Target, a pyruvate kinase from Bacteroidota: MRQLKVGDKLYNTKQEGFNDFVRYSFSEVVRLTKTLAVLRNGVKLINQPRISYITEDIGYSVNRQKGVHWHLVSLEAIRKAQIENEKIAAYEWFENKKFSLQEKQWIYKQFKKMSEGEQ

Starting minibinder, 69 residues: MSEYEAVVARYKKRLKEADDDGDRDKFYSVTFKFLNYLNYAERKGKENEAMERLYKFVEEKWEKYEEEQ

Computed backbone of the complex, before any changes:
């Protein structure tokens, strides 16, 4: 486990949408103090890696905020974030789309067809 | 050569060119696109050895770039 340095990329996760998806937040170290790493988004991390025996994740605690950790970005984290971003994009597209009557009728028909197929 | 292997070959060329040019921003950008393509391929059940080999290459380069910053 290593000390953070300027330029290190980190991420945090948060369950959102009543647990429908996980929102990934990404930032990078822009400044170090003696004991802290300051991220571009203003988050301050204790520059002391921690291992949670409850989770296998290695991370850095947010200063004065219990239970909140940021982790070094990995390719796997990026892939998971991309999957979650697809869920979020679909959700937001549906929330913001103004459907015409014709589109509403088509949507209704698709869901009705699914319900009848399950029967 | 499958269409999936052809796409991987194109990503490999772009990543190698970015690495040879020392253009880390481009290398990262193409990496993000490649990873998104891998997620697509996984959804289709079309994962192959070329994808795995390129992923390992990218992983090694990514770790080296992050250590040198």
């Amino acid at each position: 486990m290593r000390q953070l340095k300027v330029g290190d990329k980190l991420y945090n996760t948060k369950q959102e949408g009543f647990n429908d998806f996980v929102r990934y937040s990404f930032s990078e170290v822009v400044r170090l103090t003696k004991t802290l790493a300051v991220l571009r988004n203003g988050v301050k991390l204790i520059n002391q890696p921690r291992i949670s025996y409850i989770t296998e994740d290695i991370g850095y605690s947010v200063n004065r905020q219990k239970g909140v950790h940021w982790h070094l970005v990995s390719l796997e984290a990026i892939r998971k974030a991309q999957i979650e971003n697809e869920k979020i994009a679909a959700y937001e597209w549906f929330e913001n789309k103004k459907f015409s009557l014709q589109e509403k009728q088509w949507i209704y028909k698709q869901f009705k067809k699914m319900s009848e197929g399950e029967q | 050569m499958s269409e999936y292997e052809a796409v991987v070959a194109r990503y490999k060329k772009r990543l190698k060119e970015a690495d040879d040019d020392g253009d880390r921003d481009k290398f990262y950008s193409v990496t993000f696109k490649f990873l998104n393509y891998l997620n697509y391929a996984e959804r289709k059940g079309k994962e192959n050895e070329a994808m795995e080999r390129l992923y390992k290459f990218v992983e090694e380069k990514w770790e080296k770039y992050e250590e040198e910053q």

The site centred on a target helix presenting Leu75, Ile78, Arg79, Gln82 and Ile83. From the binder's second helix, Phe32 and Leu35 covered Ile78, Asn39 hydrogen-bonded to Arg79 and Gln82, and Glu42 formed a salt bridge with Arg79. From its third helix, Tyr55, Val58, Glu59 and Trp62 surrounded target Leu75. All structures and binding changes here were computed, not measured. Each step mutated the template, meaning the best design up to that point.

Step 1 combined Y55I and Q69N, and the predicted binding call was a large loss. Binder Tyr55 had rested against target Leu75, while Gln69 in the binder's tail only grazed the target. The variant had no reliable pose, so its new contacts were unknown. Shorter, branched isoleucine may have covered Leu75 less well than the aromatic ring.

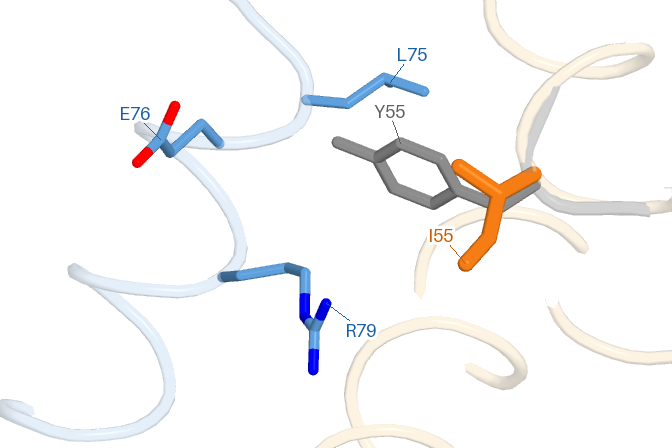
Y55I overlaid on the template's pose, with the old side chain gray, the new one orange, and target Leu75, Glu76 and Arg79 blue. Dashes in these pictures mark polar contacts in a single prediction; a bond that most other predictions lack is treated as absent in the text.

Step 2 brought F32Q, N39Y and Y55K. Relative to the template, predicted affinity was sharply lowered. Binder Phe32 and Tyr55 had covered target Ile78 and Leu75, and binder Asn39 had bonded to Arg79 and Gln82. No dependable pose emerged. Making two hydrophobic contacts polar while enlarging a compact hydrogen-bonding residue could have hurt at any of the three positions.

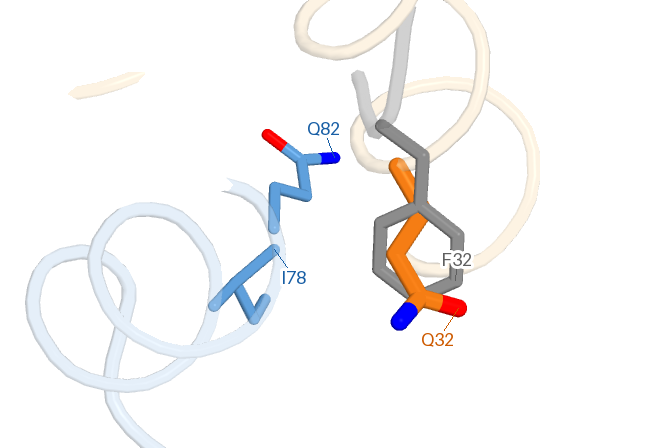
F32Q beside target Ile78 and Gln82.

Once F32W, N36R and F57W were introduced in step 3, the modelled interaction strengthened, and this variant became the template. Binder Trp32 kept the contact with target Ile78 and added packing against Phe26 and Gln82. Binder positions 32 and 36 both kept their backbone hydrogen bonds to Gln82, although Arg36 lost the packing that asparagine had made there. Position 57 had no consistent target contact before or after.

Elsewhere, binder Glu66 lost a salt bridge to target Lys9, but also escaped the like charge of target Asp8. The broader indole ring at 32, covering more nonpolar surface, was a plausible source of the gain, though it was not tested alone.

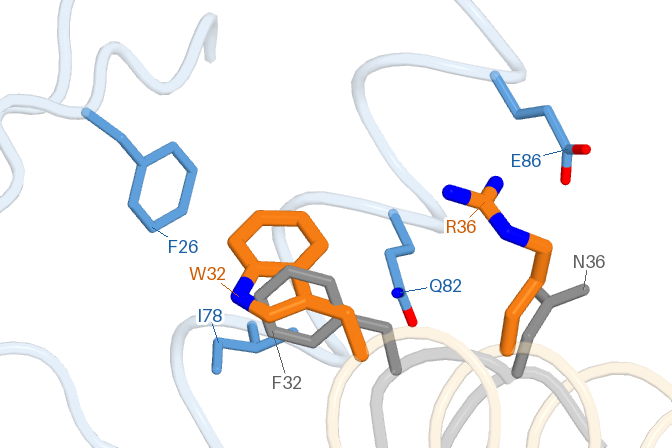
F32W and N36R with target Phe26, Ile78, Gln82 and Glu86.

Computationally, the step 4 binder carrying W32K, R36L and E59V bound very unfavorably compared with the template. It gave up the ring spanning target Phe26, Ile78 and Gln82, along with the glutamate touching target Leu75. Binder Arg36 had bonded through its backbone, which leucine could in principle also do. Lost packing was a possible cause, but there was no trustworthy pose to check.

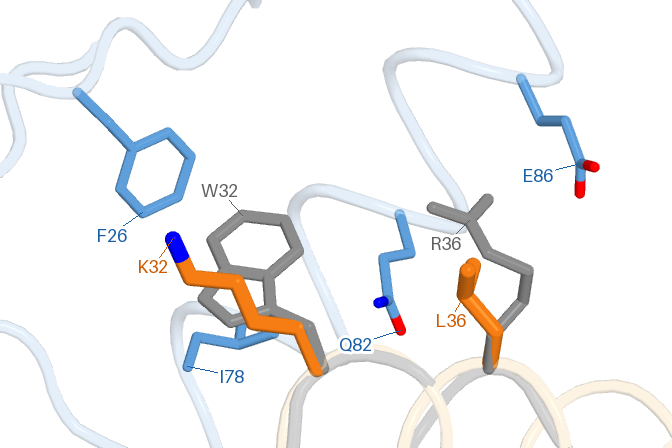
W32K and R36L on the template's pose, near target Phe26, Ile78 and Gln82.

All told, the L35F, E42D and R43M variant of step 5 was predicted to bind far more weakly. Binder Leu35 had nestled among target Leu75, Ile78 and Arg79, and binder Glu42 had paired with Arg79, while Arg43 had no lasting contact. With the new pose uncertain, two explanations remained open: phenylalanine may have crowded the helices, and the shorter aspartate may have struggled to reach Arg79.

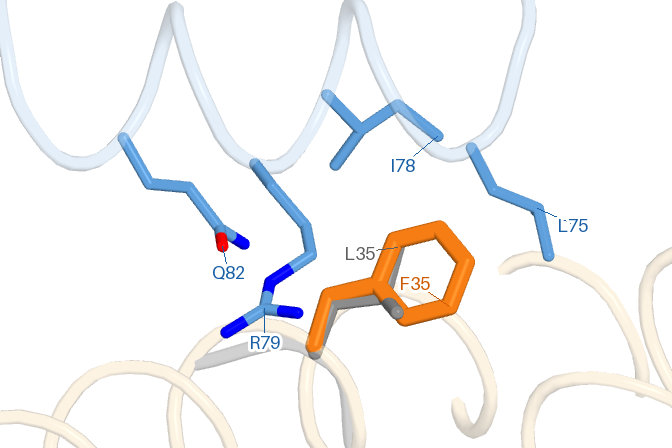
L35F overlaid on the template among target Leu75, Ile78, Arg79 and Gln82.

In step 6, the computed outcome of L38F, Y55Q and Q69H was a large loss of engagement. In the template, these binder positions had touched target Arg79, Leu75 and Lys5, respectively. The variant could not be placed with confidence. Glutamine was probably a poorer partner for Leu75 than tyrosine, and a ring at 38 may have disturbed Arg79.

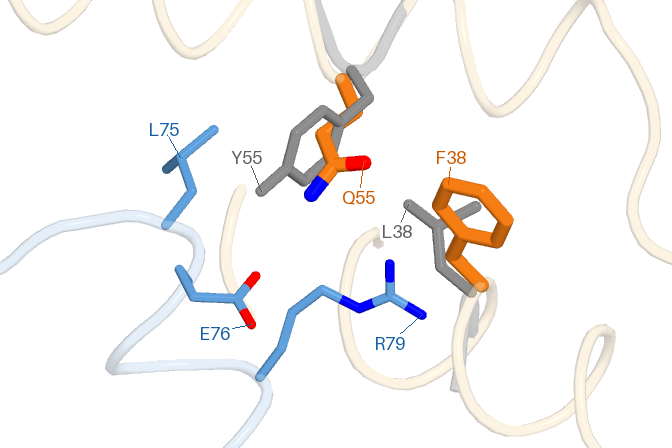
Y55Q and L38F on the template's pose, with target Leu75, Glu76 and Arg79.

For step 7, with L35Q, R36L and E68D, the predicted call was a heavy loss. Binder Leu35 had lain against target Leu75, Ile78 and Arg79, where burying a polar amide could be costly. Binder Arg36 had offered a backbone bond to target Gln82, and Glu68 had only brushed target Lys5. That made position 35 the likeliest cause, although no clear pose supported the inference.

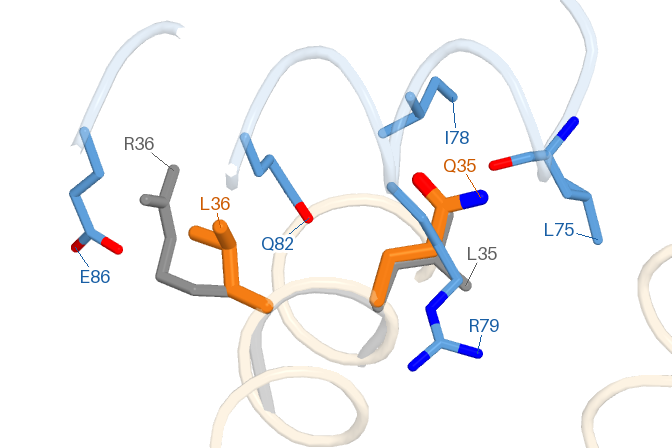
L35Q and R36L superimposed on the template, near target Leu75, Ile78, Arg79 and Gln82.

Step 8 tried N39W, W62N and Q69D. Expected affinity fell far below the template's. Binder Asn39 had hydrogen-bonded to the backbone and side chain of target Arg79 and to Gln82, a network that a bulky indole would be unlikely to reproduce. The binder also lost the Trp62 ring that had covered target Leu75 and Ile78, and its residue beside target Lys5 changed. No convincing arrangement replaced the old one.

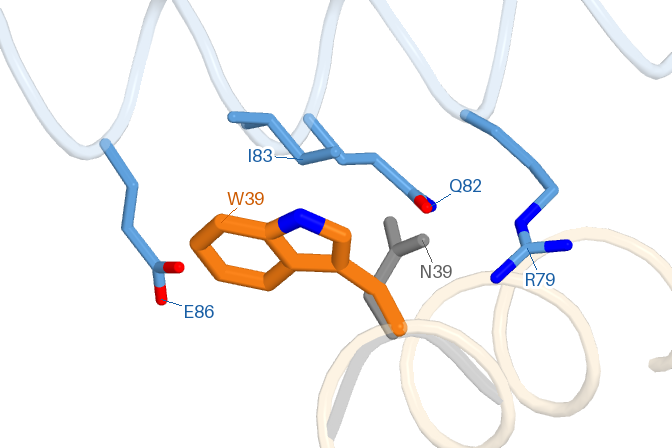
N39W on the template's pose, with target Arg79, Gln82, Ile83 and Glu86.

With L35G and W62M introduced in step 9, the modelled interaction weakened greatly. Both original binder residues had touched target Leu75 and Ile78, and the variant found no settled pose. Glycine removes the side chain entirely and tends to destabilize helices, while methionine lacks tryptophan's broad, rigid face. Either could have contributed.

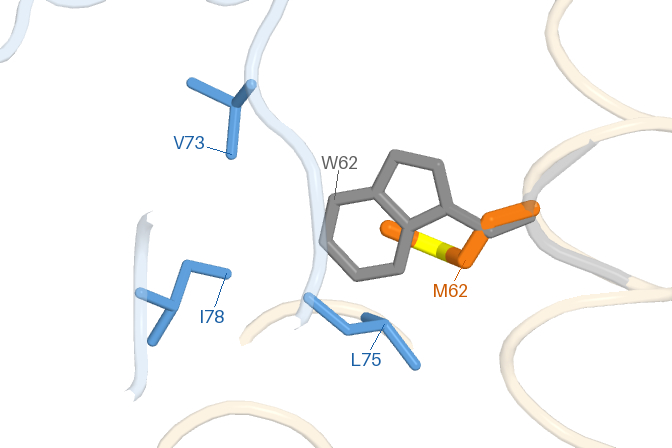
W62M overlaid on the template beside target Val73, Leu75 and Ile78.

In step 10, the binder carrying W32R and L35A was computed to bind favorably compared with the template, and replaced it. Binder Arg32 kept the Ile78 contact and the backbone bond to Gln82, but no longer lay against target Phe26 or Gln82. Binder Ala35 still touched target Ile78 and Arg79, though not Leu75.

Contacts also changed farther away. Binder Asp25 gained a salt bridge to target Lys9, and binder Tyr28 met target Val73 and Ile78. Binder Trp62 left Leu75 and Ile78, and Asn39 stopped packing against Arg79 while keeping its hydrogen bonds. One reading was that alanine, small but helix-friendly, let the binder settle differently, although the two mutations were not separated.

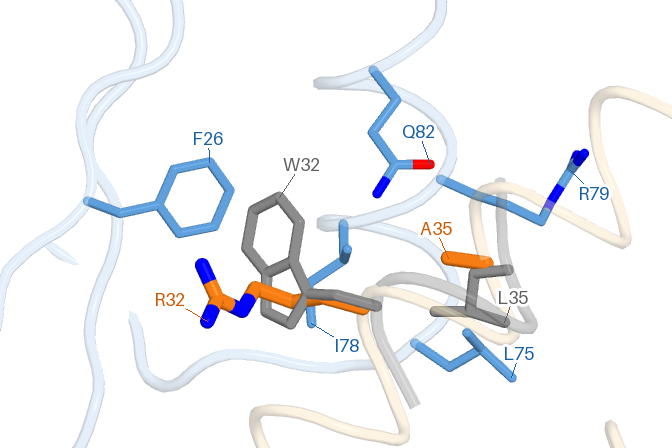
L35A and W32R with target Phe26, Leu75, Ile78, Arg79 and Gln82.

Overall, the R32L and N39Y variant of step 11 was expected to bind much more weakly. Leucine seemed chemically reasonable beside target Ile78, where binder Arg32 had been. Tyrosine, however, replaced the small amide bonded to target Arg79 and Gln82. The pose was unresolved, but as in steps 2 and 8, an aromatic residue at 39 may have broken that network.

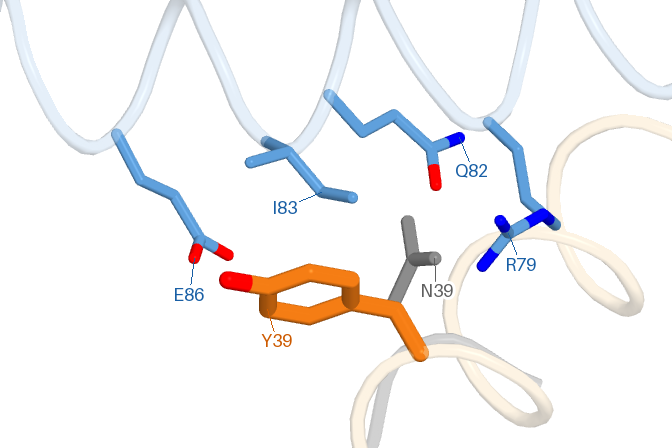
N39Y placed on the template's pose near target Arg79, Gln82 and Ile83.

The predicted result of R32F, K33E and R36N in step 12 was a steep loss of engagement. Binder Arg32 had touched target Ile78, both arginines had made backbone bonds to Gln82, and Lys33 had no regular partner. The contacts did not explain this, since the variant lacked a credible pose and both Phe32 and Asn36 had been in the starting design. The considerable shift toward negative charge might have mattered.

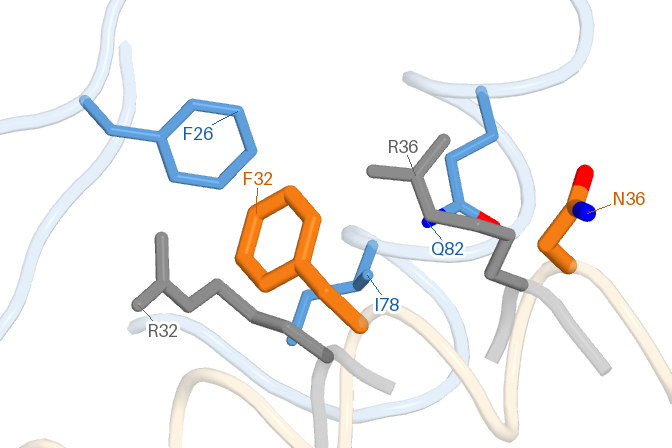
R32F and R36N beside target Phe26, Ile78 and Gln82.

Step 13 made A35Y, E59L and E68T, and the computed call was a major loss. Binder Ala35 had sat against target Ile78 and Arg79, probably leaving little room for tyrosine. In this template, binder Glu59 hydrogen-bonded to the backbone of target Leu75 and Glu76, which a leucine side chain cannot do. Binder Glu68 had reached target Arg2 through its own backbone. The variant's contacts could not be assigned.

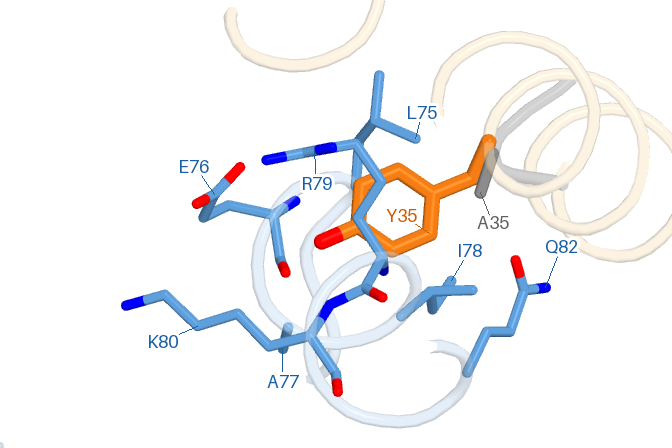
A35Y on the template's pose, with target Leu75 through Lys80 and Gln82.

Next came D25S, W62S and E66I in step 14. Against the template, modelled affinity was greatly lowered. Binder Asp25 had paired with target Lys9, Trp62 had covered target Val73 and Ser74, and Glu66 had contacted target Met1, Arg2 and Leu72. No firm pose was found. The two serines probably gave up a charge pair and much packing, outweighing any relief of repulsion between Asp25 and target Glu28.

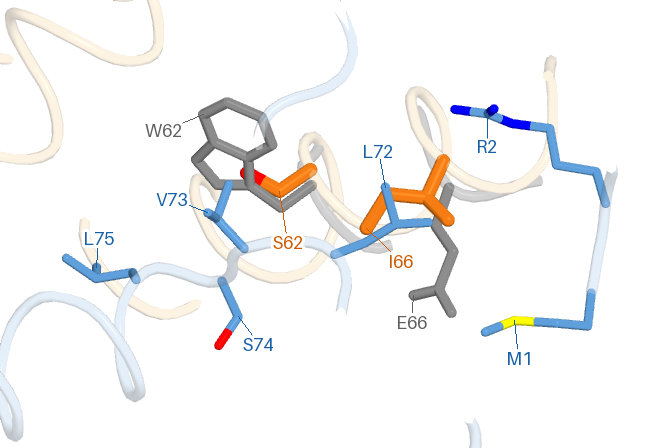
E66I and W62S overlaid on the template near target Met1, Arg2, Leu72, Val73 and Ser74.

After D25E and E59K went in at step 15, the predicted interaction weakened severely. Binder position 25 kept its charge, though the extra length may have altered its pairing with target Lys9. Lysine at 59 could not accept hydrogen bonds from the backbone of target Leu75 and Glu76, as glutamate presumably had. That seemed the more disruptive mutation, but the pose was too uncertain to confirm it.

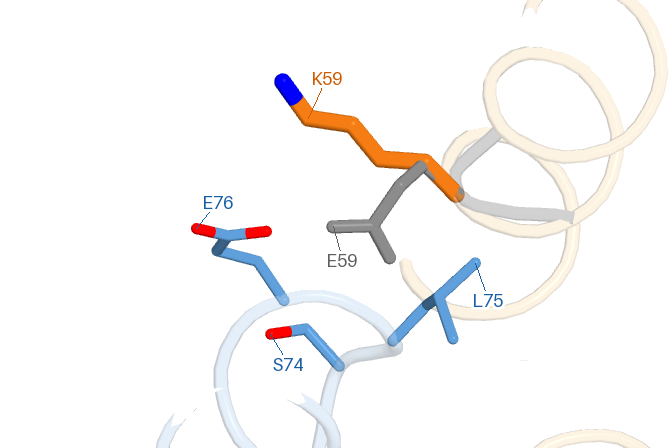
E59K on the template's pose beside target Ser74, Leu75 and Glu76.

By computation, the step 16 binder with Y55A and E68I bound far less favorably than the template. Binder Tyr55 had pressed against target Leu75 and Arg79 and hydrogen-bonded to Glu76, whereas binder Glu68 used only its backbone to reach target Arg2. No reliable new contacts emerged. Losing both ring and hydroxyl was the likelier cause, consistent with the isoleucine, lysine and glutamine variants at 55.

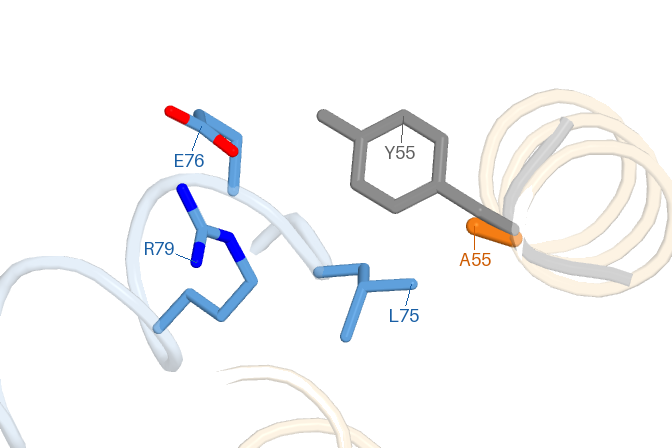
Y55A superimposed on the template with target Leu75, Glu76 and Arg79.

Taken together, D21N, R32W and E66Q in step 17 gave a variant predicted to bind more strongly, and all three were kept. Binder Trp32 regained packing against target Phe26 and Gln82. Binder Gln66 lost target Met1, retained Arg2 and Leu72, and added a hydrogen bond to the backbone of target Val73, perhaps because an amide can donate where a carboxylate cannot. Position 21 had no persistent contact in either form.

Binder Asn39 again packed against target Arg79, Trp62 traded target Ser74 for Lys9, and the backbone bond of Tyr65 moved from target Arg2 to Lys5. Both Trp32 and Gln66 offered plausible reasons for the gain, but neither was isolated.

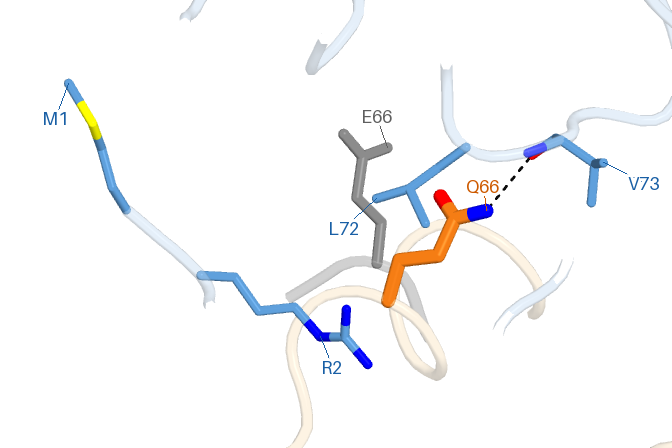
E66Q with target Met1, Arg2, Leu72 and Val73.

That variant was the best overall, with predicted binding far better than the start. It carried D21N, F32W, L35A, N36R, F57W and E66Q.

Final sequence: MSEYEAVVARYKKRLKEADDNGDRDKFYSVTWKFARYLNYAERKGKENEAMERLYKWVEEKWEKYQEEQ

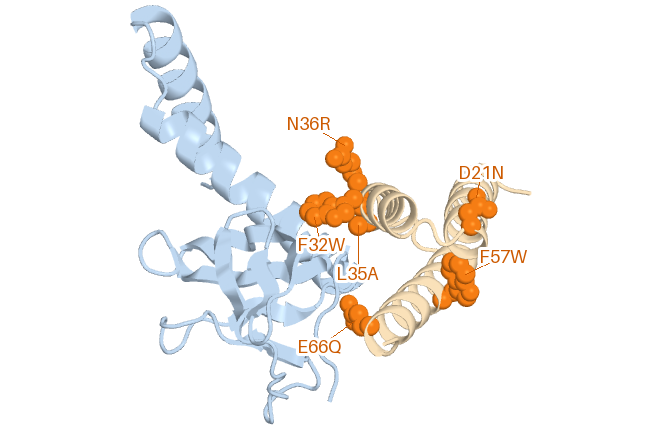
The whole final complex, with the target pale blue, the binder pale orange and side chains that differ from the start as orange spheres.

For this target, the predictions favored hydrophobic cover over Leu75 and Ile78, bordered by well-placed polar groups. Binder Thr31, Phe34, Tyr55 and Val58 surrounded Leu75, while Tyr28, Trp32 and Ala35 covered Ile78. The preferred combination had a small, helix-forming residue at 35, tyrosine at 55, and a broad ring at 32 reaching target Phe26, although arginine was also accommodated there. Binder Trp62 added cover at target Lys9 and Val73.

Among the binder's polar residues, the predictions favored a compact amide at 39 for target Arg79 and Gln82, and acids at 42 and 25 for target Arg79 and Lys9. Glutamate at 59 and glutamine at 66 suited the target's backbone. The disfavored variants included those with aromatics at 35 or 39, glycine or glutamine at 35, or replacements for Tyr55, Glu59 or Trp62. Because every step changed several residues, these patterns are leads to test with single mutations.